# A nanobody against a bacterial DUF971 protein

The target is a bacterial DUF971 domain-containing protein: MDPKQIDTDDQGRLRISWKDGQTTHYTPRQLRLACPCAQCVEEWTGAKLLDPDTVPENILLLETELVGRYALNFKWSDFHSTGIFSFDMLRRMAGLEP

The starting nanobody, numbered sequentially along its chain: QVQLVESGGGSVQAGGSLRLSCAASGSTLSDYIVGWFRQAPGKEREGVAALSYSGGTTYYADSVKGRFTVSLDNAKNTVYLQMNSLKPEDTALYYCAAIPRIRLYDDTLVTSVYWGQGTQVTVSA

This is the structural model for those sequences.
Amino acid sequence: MDPKQIDTDDQGRLRISWKDGQTTHYTPRQLRLACPCAQCVEEWTGAKLLDPDTVPENILLLETELVGRYALNFKWSDFHSTGIFSFDMLRRMAGLEP
Amino acid sequence: QVQLVESGGGSVQAGGSLRLSCAASGSTLSDYIVGWFRQAPGKEREGVAALSYSGGTTYYADSVKGRFTVSLDNAKNTVYLQMNSLKPEDTALYYCAAIPRIRLYDDTLVTSVYWGQGTQVTVSA
């Protein structure tokens, strides 16, 4: 499912309006804790490498970039920027079908 | 575009206070997430405190909660960081930052932070 619009809400959350009419919201911390990159998740086992206690409650999204036509990349205020968040993954995080 | 100029840094004894200011020109800060970041020698830049749009919600790093207060003066287009009970580990270069809203319909999905030049805070034991 493709997004129709991506923006930031008044609370600083990433907001995605989907072409199926649904809307999802993500805090910067929620996204950071879910980062799928090799520094945060063990590639073969899927085990979480990221310790959630190292992620500040006040973490912010500094940059958001479209990757191809299928994903987003983020840079957070801890300067982490190596994760690729597919739109399918973003929908699953919100309990929606891909 | 927004330009940010920090001031108010200096040297202080542990337990002292400083107030940092960040004056903005070019745009109204209420349209941004505005925050303070710091970088100590040999360490990564870290977030200290931030305000959501229009100063509605404040966020603080755990290491500064109860000691630091961030605030926005809309009339002066200036964000402040009041730093009380300063500790030697607060020694760092402090940066003001303004983070614009993401808007797909404005032709851009990539956002970049506007940074100030930084102001030095040194806390002696």
């Amino acid at each position: 499912m493709d997004p129709k619009q991506i923006d930031t809400d008044d609370q600083g959350r990433l907001r995605i309006s989907w072409k199926d009419g649904q809307t999802t919201h993500y805090t910067p911390r929620q996204l950071r804790l879910a980062c799928p990159c090799a520094q945060c998740v063990e590639e073969w086992t899927g085990a979480k490498l990221l310790d959630p206690d190292t992620v500040p409650e006040n973490i912010l999204l500094l940059e958001t970039e479209l990757v191809g036509r299928y994903a987003l990349n983020f840079k957070w205020s801890d300067f982490h920027s190596t994760g690729i968040f597919s739109f399918d993954m973003l929908r699953r995080m919100a309990g929606l079908e891909p | 575009q927004v330009q940010l100029v920090e001031s108010g840094g200096g040297s202080v004894q542990a337990g002292g206070s400083l107030r940092l200011s960040c004056a903005a020109s070019g745009s109204t800060l209420s349209d941004y997430i505005v925050g303070w970041f710091r970088q100590a020698p040999g360490k990564e830049r870290e977030g200290v405190a931030a305000l959501s749009y229009s100063g509605g919600t404040t966020y603080y790093a755990d290491s500064v909660k109860g000691r630091f207060t961030v605030s926005l003066d809309n009339a002066k287009n200036t964000v402040y960081l009041q730093m009380n009970s300063l500790k030697p580990e607060d020694t760092a270069l402090y940066y003001c930052a303004a983070i614009p809203r993401i808007r797909l319909y404005d032709d851009t999905l990539v956002t970049s932070v506007y940074w100030g030049q930084g102001t030095q805070v040194t806390v002696s034991a």

All structures and binding outcomes here are computed predictions, with no affinity measurements behind them.

## CDR3 along the target's strands

The first variant, V110A+V113L, changed CDR3 valines that rested against target E65 and L62, respectively. It was a poorer predicted binder than the starting design, which remained the reference. No reliable pose emerged, and the effects of the two mutations could not be separated.

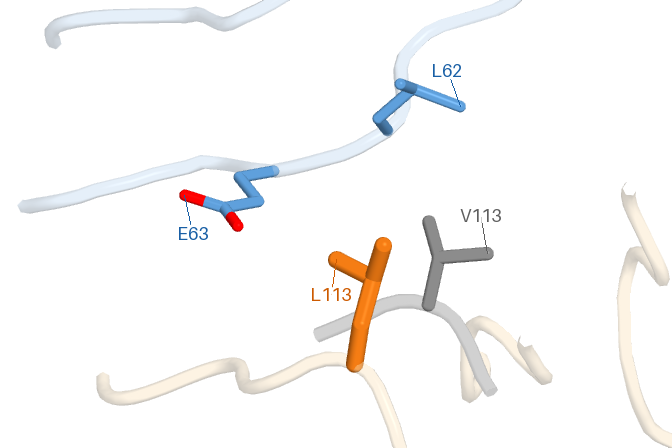
V113L near target L62 and E63, with the old side chain gray, the new one orange and target residues blue. Each close-up shows one of several predicted models, with close polar atoms joined by dashes; a bond that most other predictions lack is treated as absent in the text.

P100G replaced a CDR3 proline that made no lasting contact with the target. It was predicted to be tolerated, without gain, and was not kept. Glycine made no lasting contact either, while binder R101 and I102 gained packing against target T8 and I102 left target I6. The loop apparently did not depend on proline's rigidity.

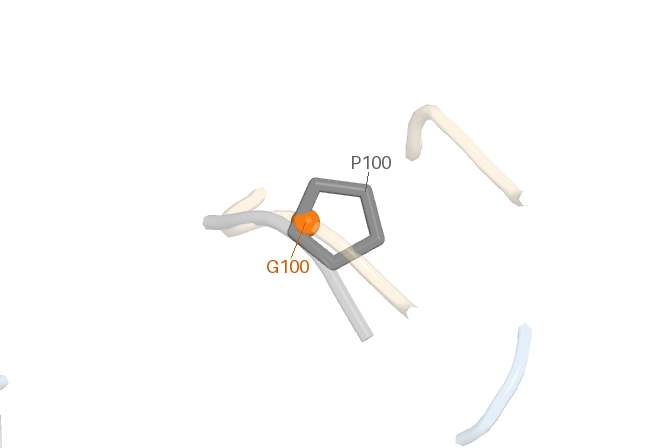
P100G, with no target residue close enough to draw.

Next door, R101N removed the arginine that formed a salt bridge with target D10. This was expected to reduce affinity, and the complex could not be modelled with confidence. Shorter and uncharged, asparagine probably could not replace the pairing with that aspartate.

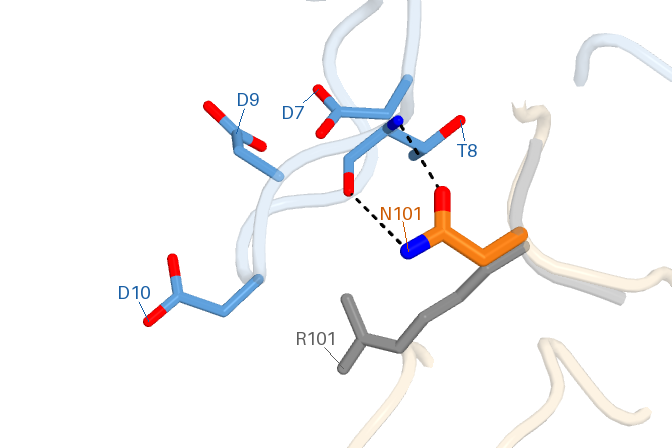
R101N beside target D7, T8, D9 and D10.

T111L altered a CDR3 threonine that only grazed target L62, E63 and T64. The mutation was predicted to be damaging and left the pose uncertain. Threonine's beta-branched shape favors an extended backbone, so it may have mattered more than its light contacts suggested.

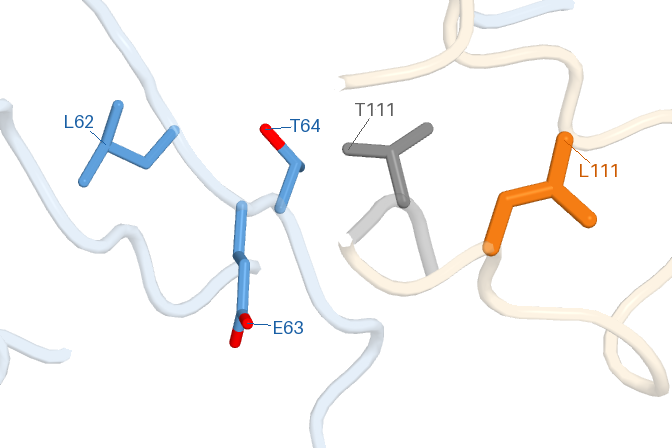
T111L alongside target L62, E63 and T64.

At the base of CDR3, I99T changed an isoleucine lying against target L62. The result was a poorer predicted binder with no dependable pose. A smaller, polar side chain was probably a weak partner for the target's hydrophobic leucine.

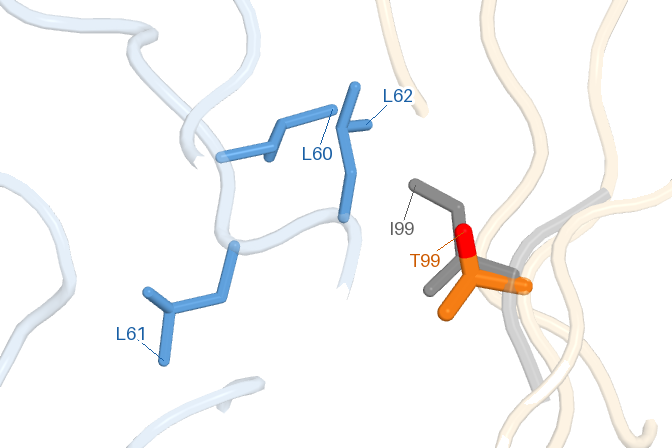
I99T, with the variant laid onto the earlier design's pose, near target L60, L61 and L62.

V110R returned to the valine touching target E65. It was predicted to boost binding and became the reference. Arginine kept that contact, while binder R101 gained target T8 and binder L104 gained target T64 and L66. A long, positive side chain plausibly suited the glutamate, although no salt bridge appeared at this stage.

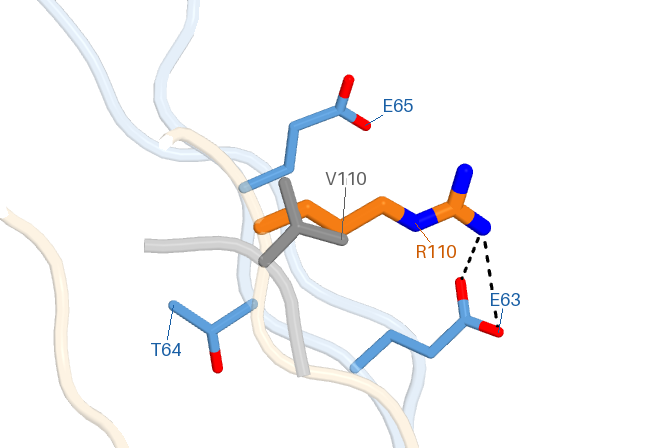
V110R facing target E63, T64 and E65.

## CDR2 and the contact with target E65

In CDR2, Y53K replaced a tyrosine resting on target T8. This variant was a far poorer predicted binder, and no credible pose was found. Target D9 and D10 lay nearby, but a positive charge evidently did not make up for the lost tyrosine.

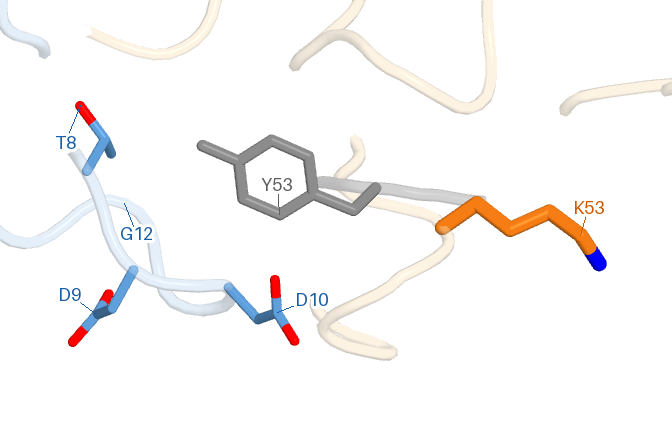
Y53K near target T8, D9, D10 and G12.

Y53R put arginine in place of the same tyrosine on target T8. It was predicted to diminish binding. The new residue hydrogen-bonded to the backbones of target D9 and D10 and leaned on D10. However, binder R101 lost its contacts with target T8 and D9, and binder I102 lost target I6. The new bonds may have come at the expense of CDR3's fit.

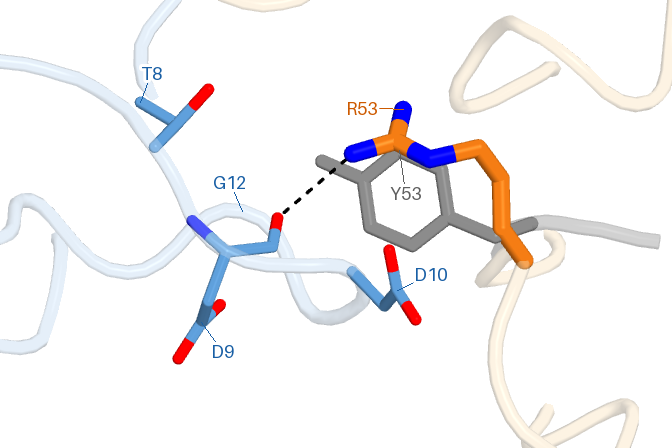
R53 from the Y53R mutation near target T8, D9, D10 and G12.

Back in CDR3, R110S shortened the side chain lying against target E65. Affinity was expected to fall. Serine still touched E65, but binder F37, I99 and L104 lost target S77, L60 and T64, respectively. Merely touching the glutamate seemed insufficient, which pointed to arginine's reach or charge as the useful feature.

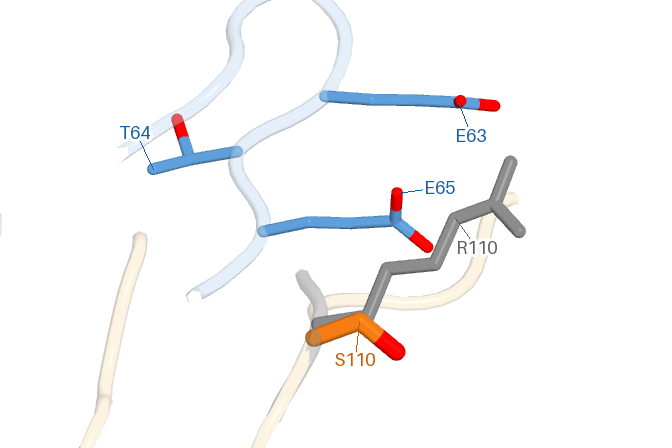
R110S facing target E63, T64 and E65.

Y53H exchanged the tyrosine on target T8 for a smaller aromatic residue. It was predicted to be severely damaging. Histidine held no stable contact, binder S112 left target E63, and binder V113 lost a backbone hydrogen bond with target L62. Tyrosine's broad ring may have steadied this pose in a way that lysine, arginine and histidine could not.

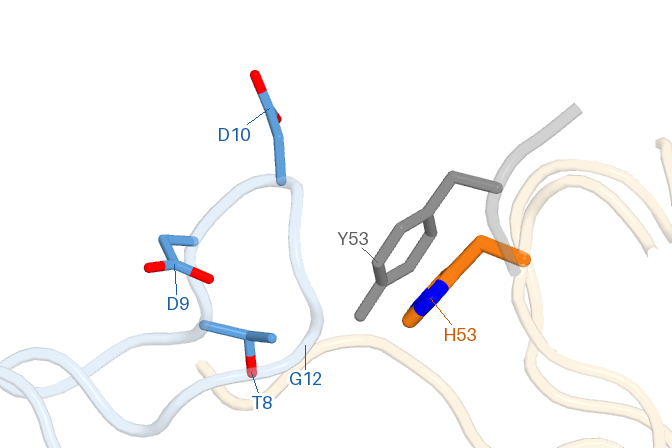
Y53H beside target T8, D9, D10 and G12.

## The flanks of CDR3

L109G removed the side chain of a CDR3 residue whose backbone hydrogen-bonded to that of target L66. This gave a better predicted binder, which took over as the reference. The bond survived and binder Y105 gained contact with L66, though binder L104 lost its backbone bond to target I6. The leucine side chain was apparently dispensable, and removing it may have let the loop settle.

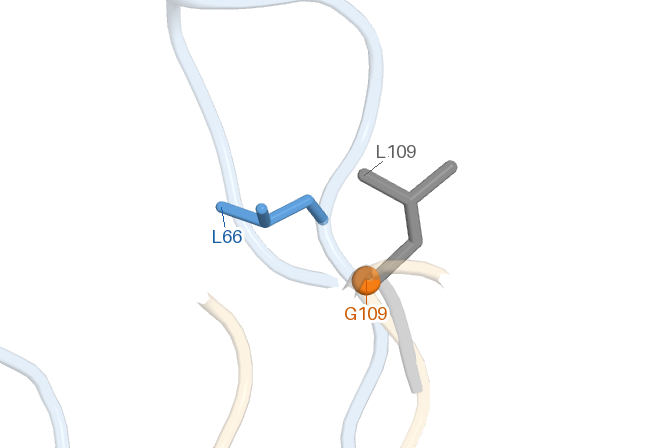
L109G next to target L66.

P100E+S112P combined mutations at the CDR3 proline with no lasting target contact and at a serine touching target E63. The pair was expected to enhance affinity and was carried forward. E100 only brushed target L62 and P112 made no consistent contact, but the whole pose shifted. Binder I33 in CDR1 met target L60 and L62, and Y59 in CDR2 hydrogen-bonded to the backbone of target N58. Meanwhile, binder F37, R45 and Y53 lost target S77, F79 and T8, respectively. The gain probably came from this repositioning, and neither mutation could be credited alone.

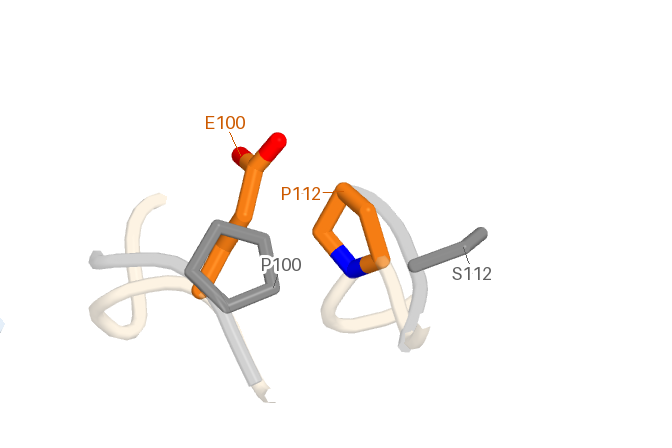
P100E+S112P, with the old binder laid onto the new pose and no target residue close enough to draw.

G109R put a side chain back on the glycine that was backbone-bonded to target L66. The mutation was predicted to be advantageous, making this variant the new reference. Arginine preserved the bond, lay against L66 and added a hydrogen bond to the backbone of target G68. Its flexible stem and polar tip perhaps supplied packing that leucine had not.

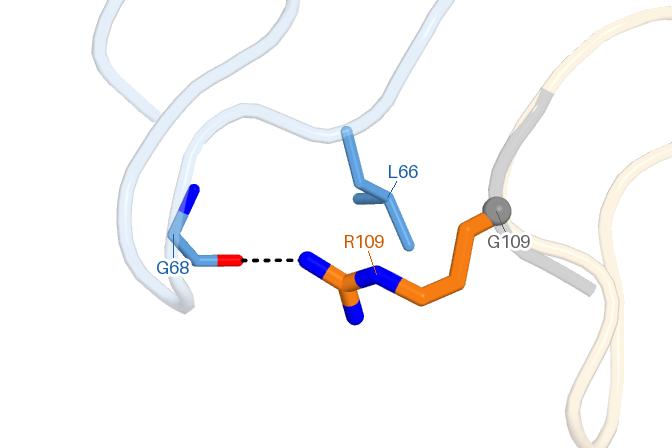
G109R beside target L66 and G68.

## Side chains around target I6, L62 and L66

L104M+T108A changed two CDR3 residues. L104 touched target I6 and T64 and had regained its backbone bond to I6, while T108 only skimmed target L66. Together the mutations were predicted to diminish binding. Methionine kept leucine's contacts and also reached L66, alanine still skimmed L66, and binder T111 lost target E63. These small changes did not clearly explain the decline or show which mutation caused it.

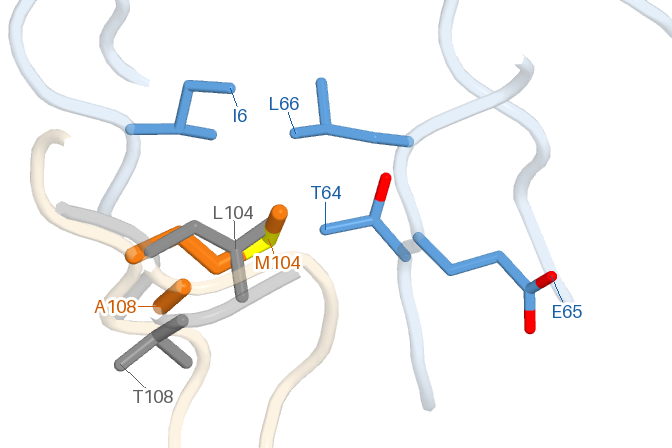
L104M+T108A among target I6, T64, E65 and L66.

I33Y+I99Y enlarged two isoleucines, I33 against target L60 and L62 and I99 against L62. The variant was a much poorer predicted binder. Both tyrosines kept those partners, with Y33 adding target L61 and Y99 adding target E63. Elsewhere, binder S52 and T57 found new contacts, but binder A50 lost target F79 and Y59 traded target N58, hydrogen bond included, for P56. The combined bulk may have pushed the nanobody out of its seat.

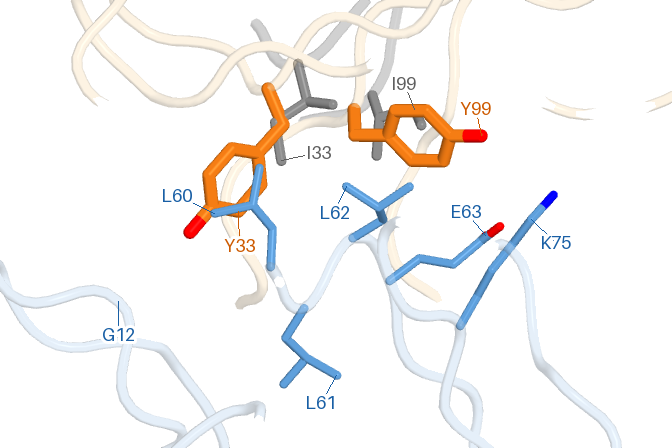
I33Y+I99Y near target G12, L60, L61, L62, E63 and K75.

R109K swapped the arginine that engaged target L66 and G68 for another long, basic residue. Predicted binding was about the same, and the reference kept arginine. Lysine retained the packing and backbone bond with L66 but lacked the bond to G68, suggesting that this last interaction contributed little.

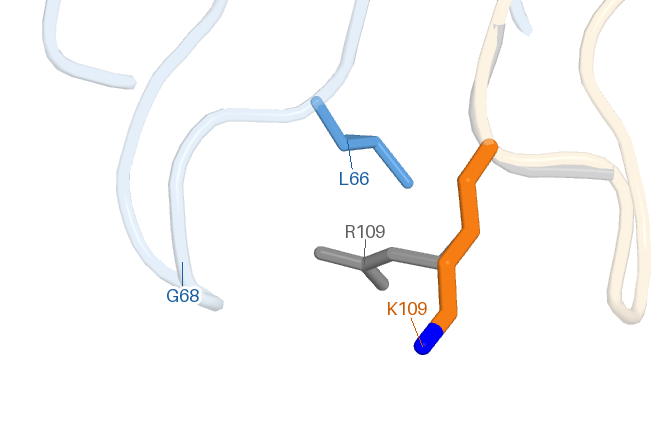
R109K beside target L66 and G68.

Y105K replaced a CDR3 tyrosine resting on target Q5. It was predicted to be tolerated, with no advantage, and was not adopted. Lysine touched Q5 as well, so this contact seemed not to require an aromatic ring.

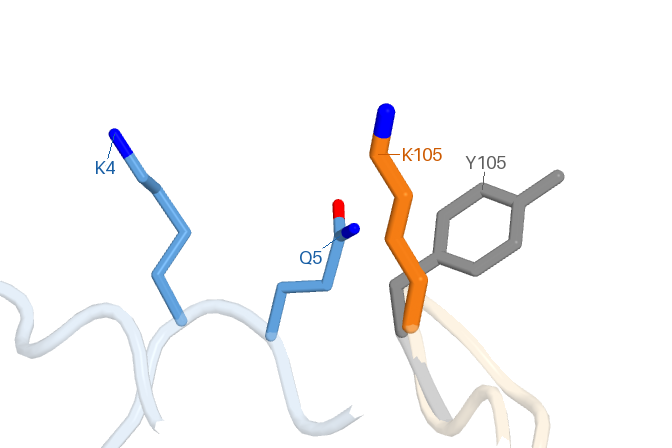
Y105K near target K4 and Q5.

L104Y placed a ring at the leucine that was backbone-bonded to target I6 and nestled against I6 and T64. It was expected to reduce affinity sharply, and no trustworthy pose remained. The space between those target strands was probably too tight for a rigid, bulky side chain.

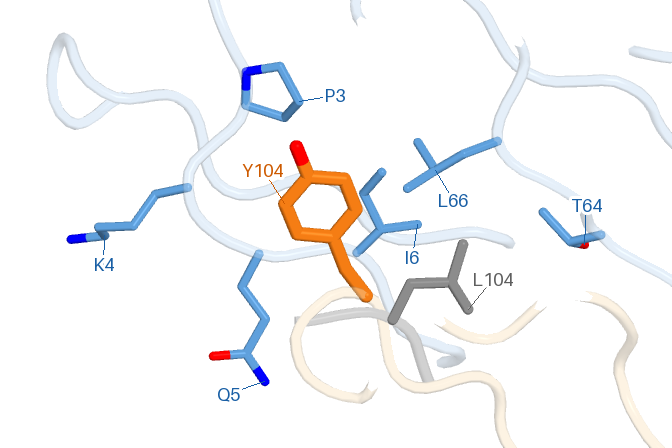
L104Y among target P3, K4, Q5, I6, T64 and L66.

## The whole interface

The best design overall carried P100E+L109R+V110R+S112P, all in CDR3. It was a far better predicted binder than the start, with a confidently modelled interface.

Its sequence: QVQLVESGGGSVQAGGSLRLSCAASGSTLSDYIVGWFRQAPGKEREGVAALSYSGGTTYYADSVKGRFTVSLDNAKNTVYLQMNSLKPEDTALYYCAAIERIRLYDDTRRTPVYWGQGTQVTVSA

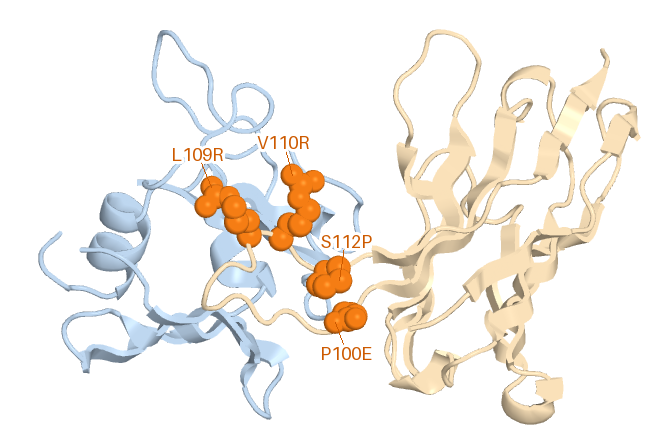
The final complex, with the target pale blue, the binder pale orange and side chains that differ from the start as orange spheres.

The predictions favor a CDR3 that pairs with the target's strands through backbone hydrogen bonds: binder L104 with target I6, T111 with T64, and R109 with L66. Binder I102 bridges those strands, touching target I6 through T8 and L61, E63 and T64. Long, basic side chains suit the far end of this stretch. Binder position 109 accepts arginine or lysine against target L66, and position 110 favors arginine, which forms a salt bridge with target E65 in the final model.

On the hydrophobic side, the predictions favor isoleucines at binder positions 33 and 99 against the target's L60 and L62 patch. Binder F37, A50 and A61 surround target F79, while Y59 holds target N58, L60 and S77. E100 and P112 are best kept together, since they were only assessed as a pair. Binder position 105 is more forgiving, taking tyrosine or lysine.

The changes to avoid are tyrosine at binder position 104 or at 33 and 99 together, threonine at 99, serine at 110 and leucine at 111. Replacing binder Y53 or R101 was also predicted to hurt, though only tested before the pose shifted, and neither is among the final interface's main contacts. Extra contacts alone did not ensure better predicted binding, particularly when they displaced those of neighboring residues.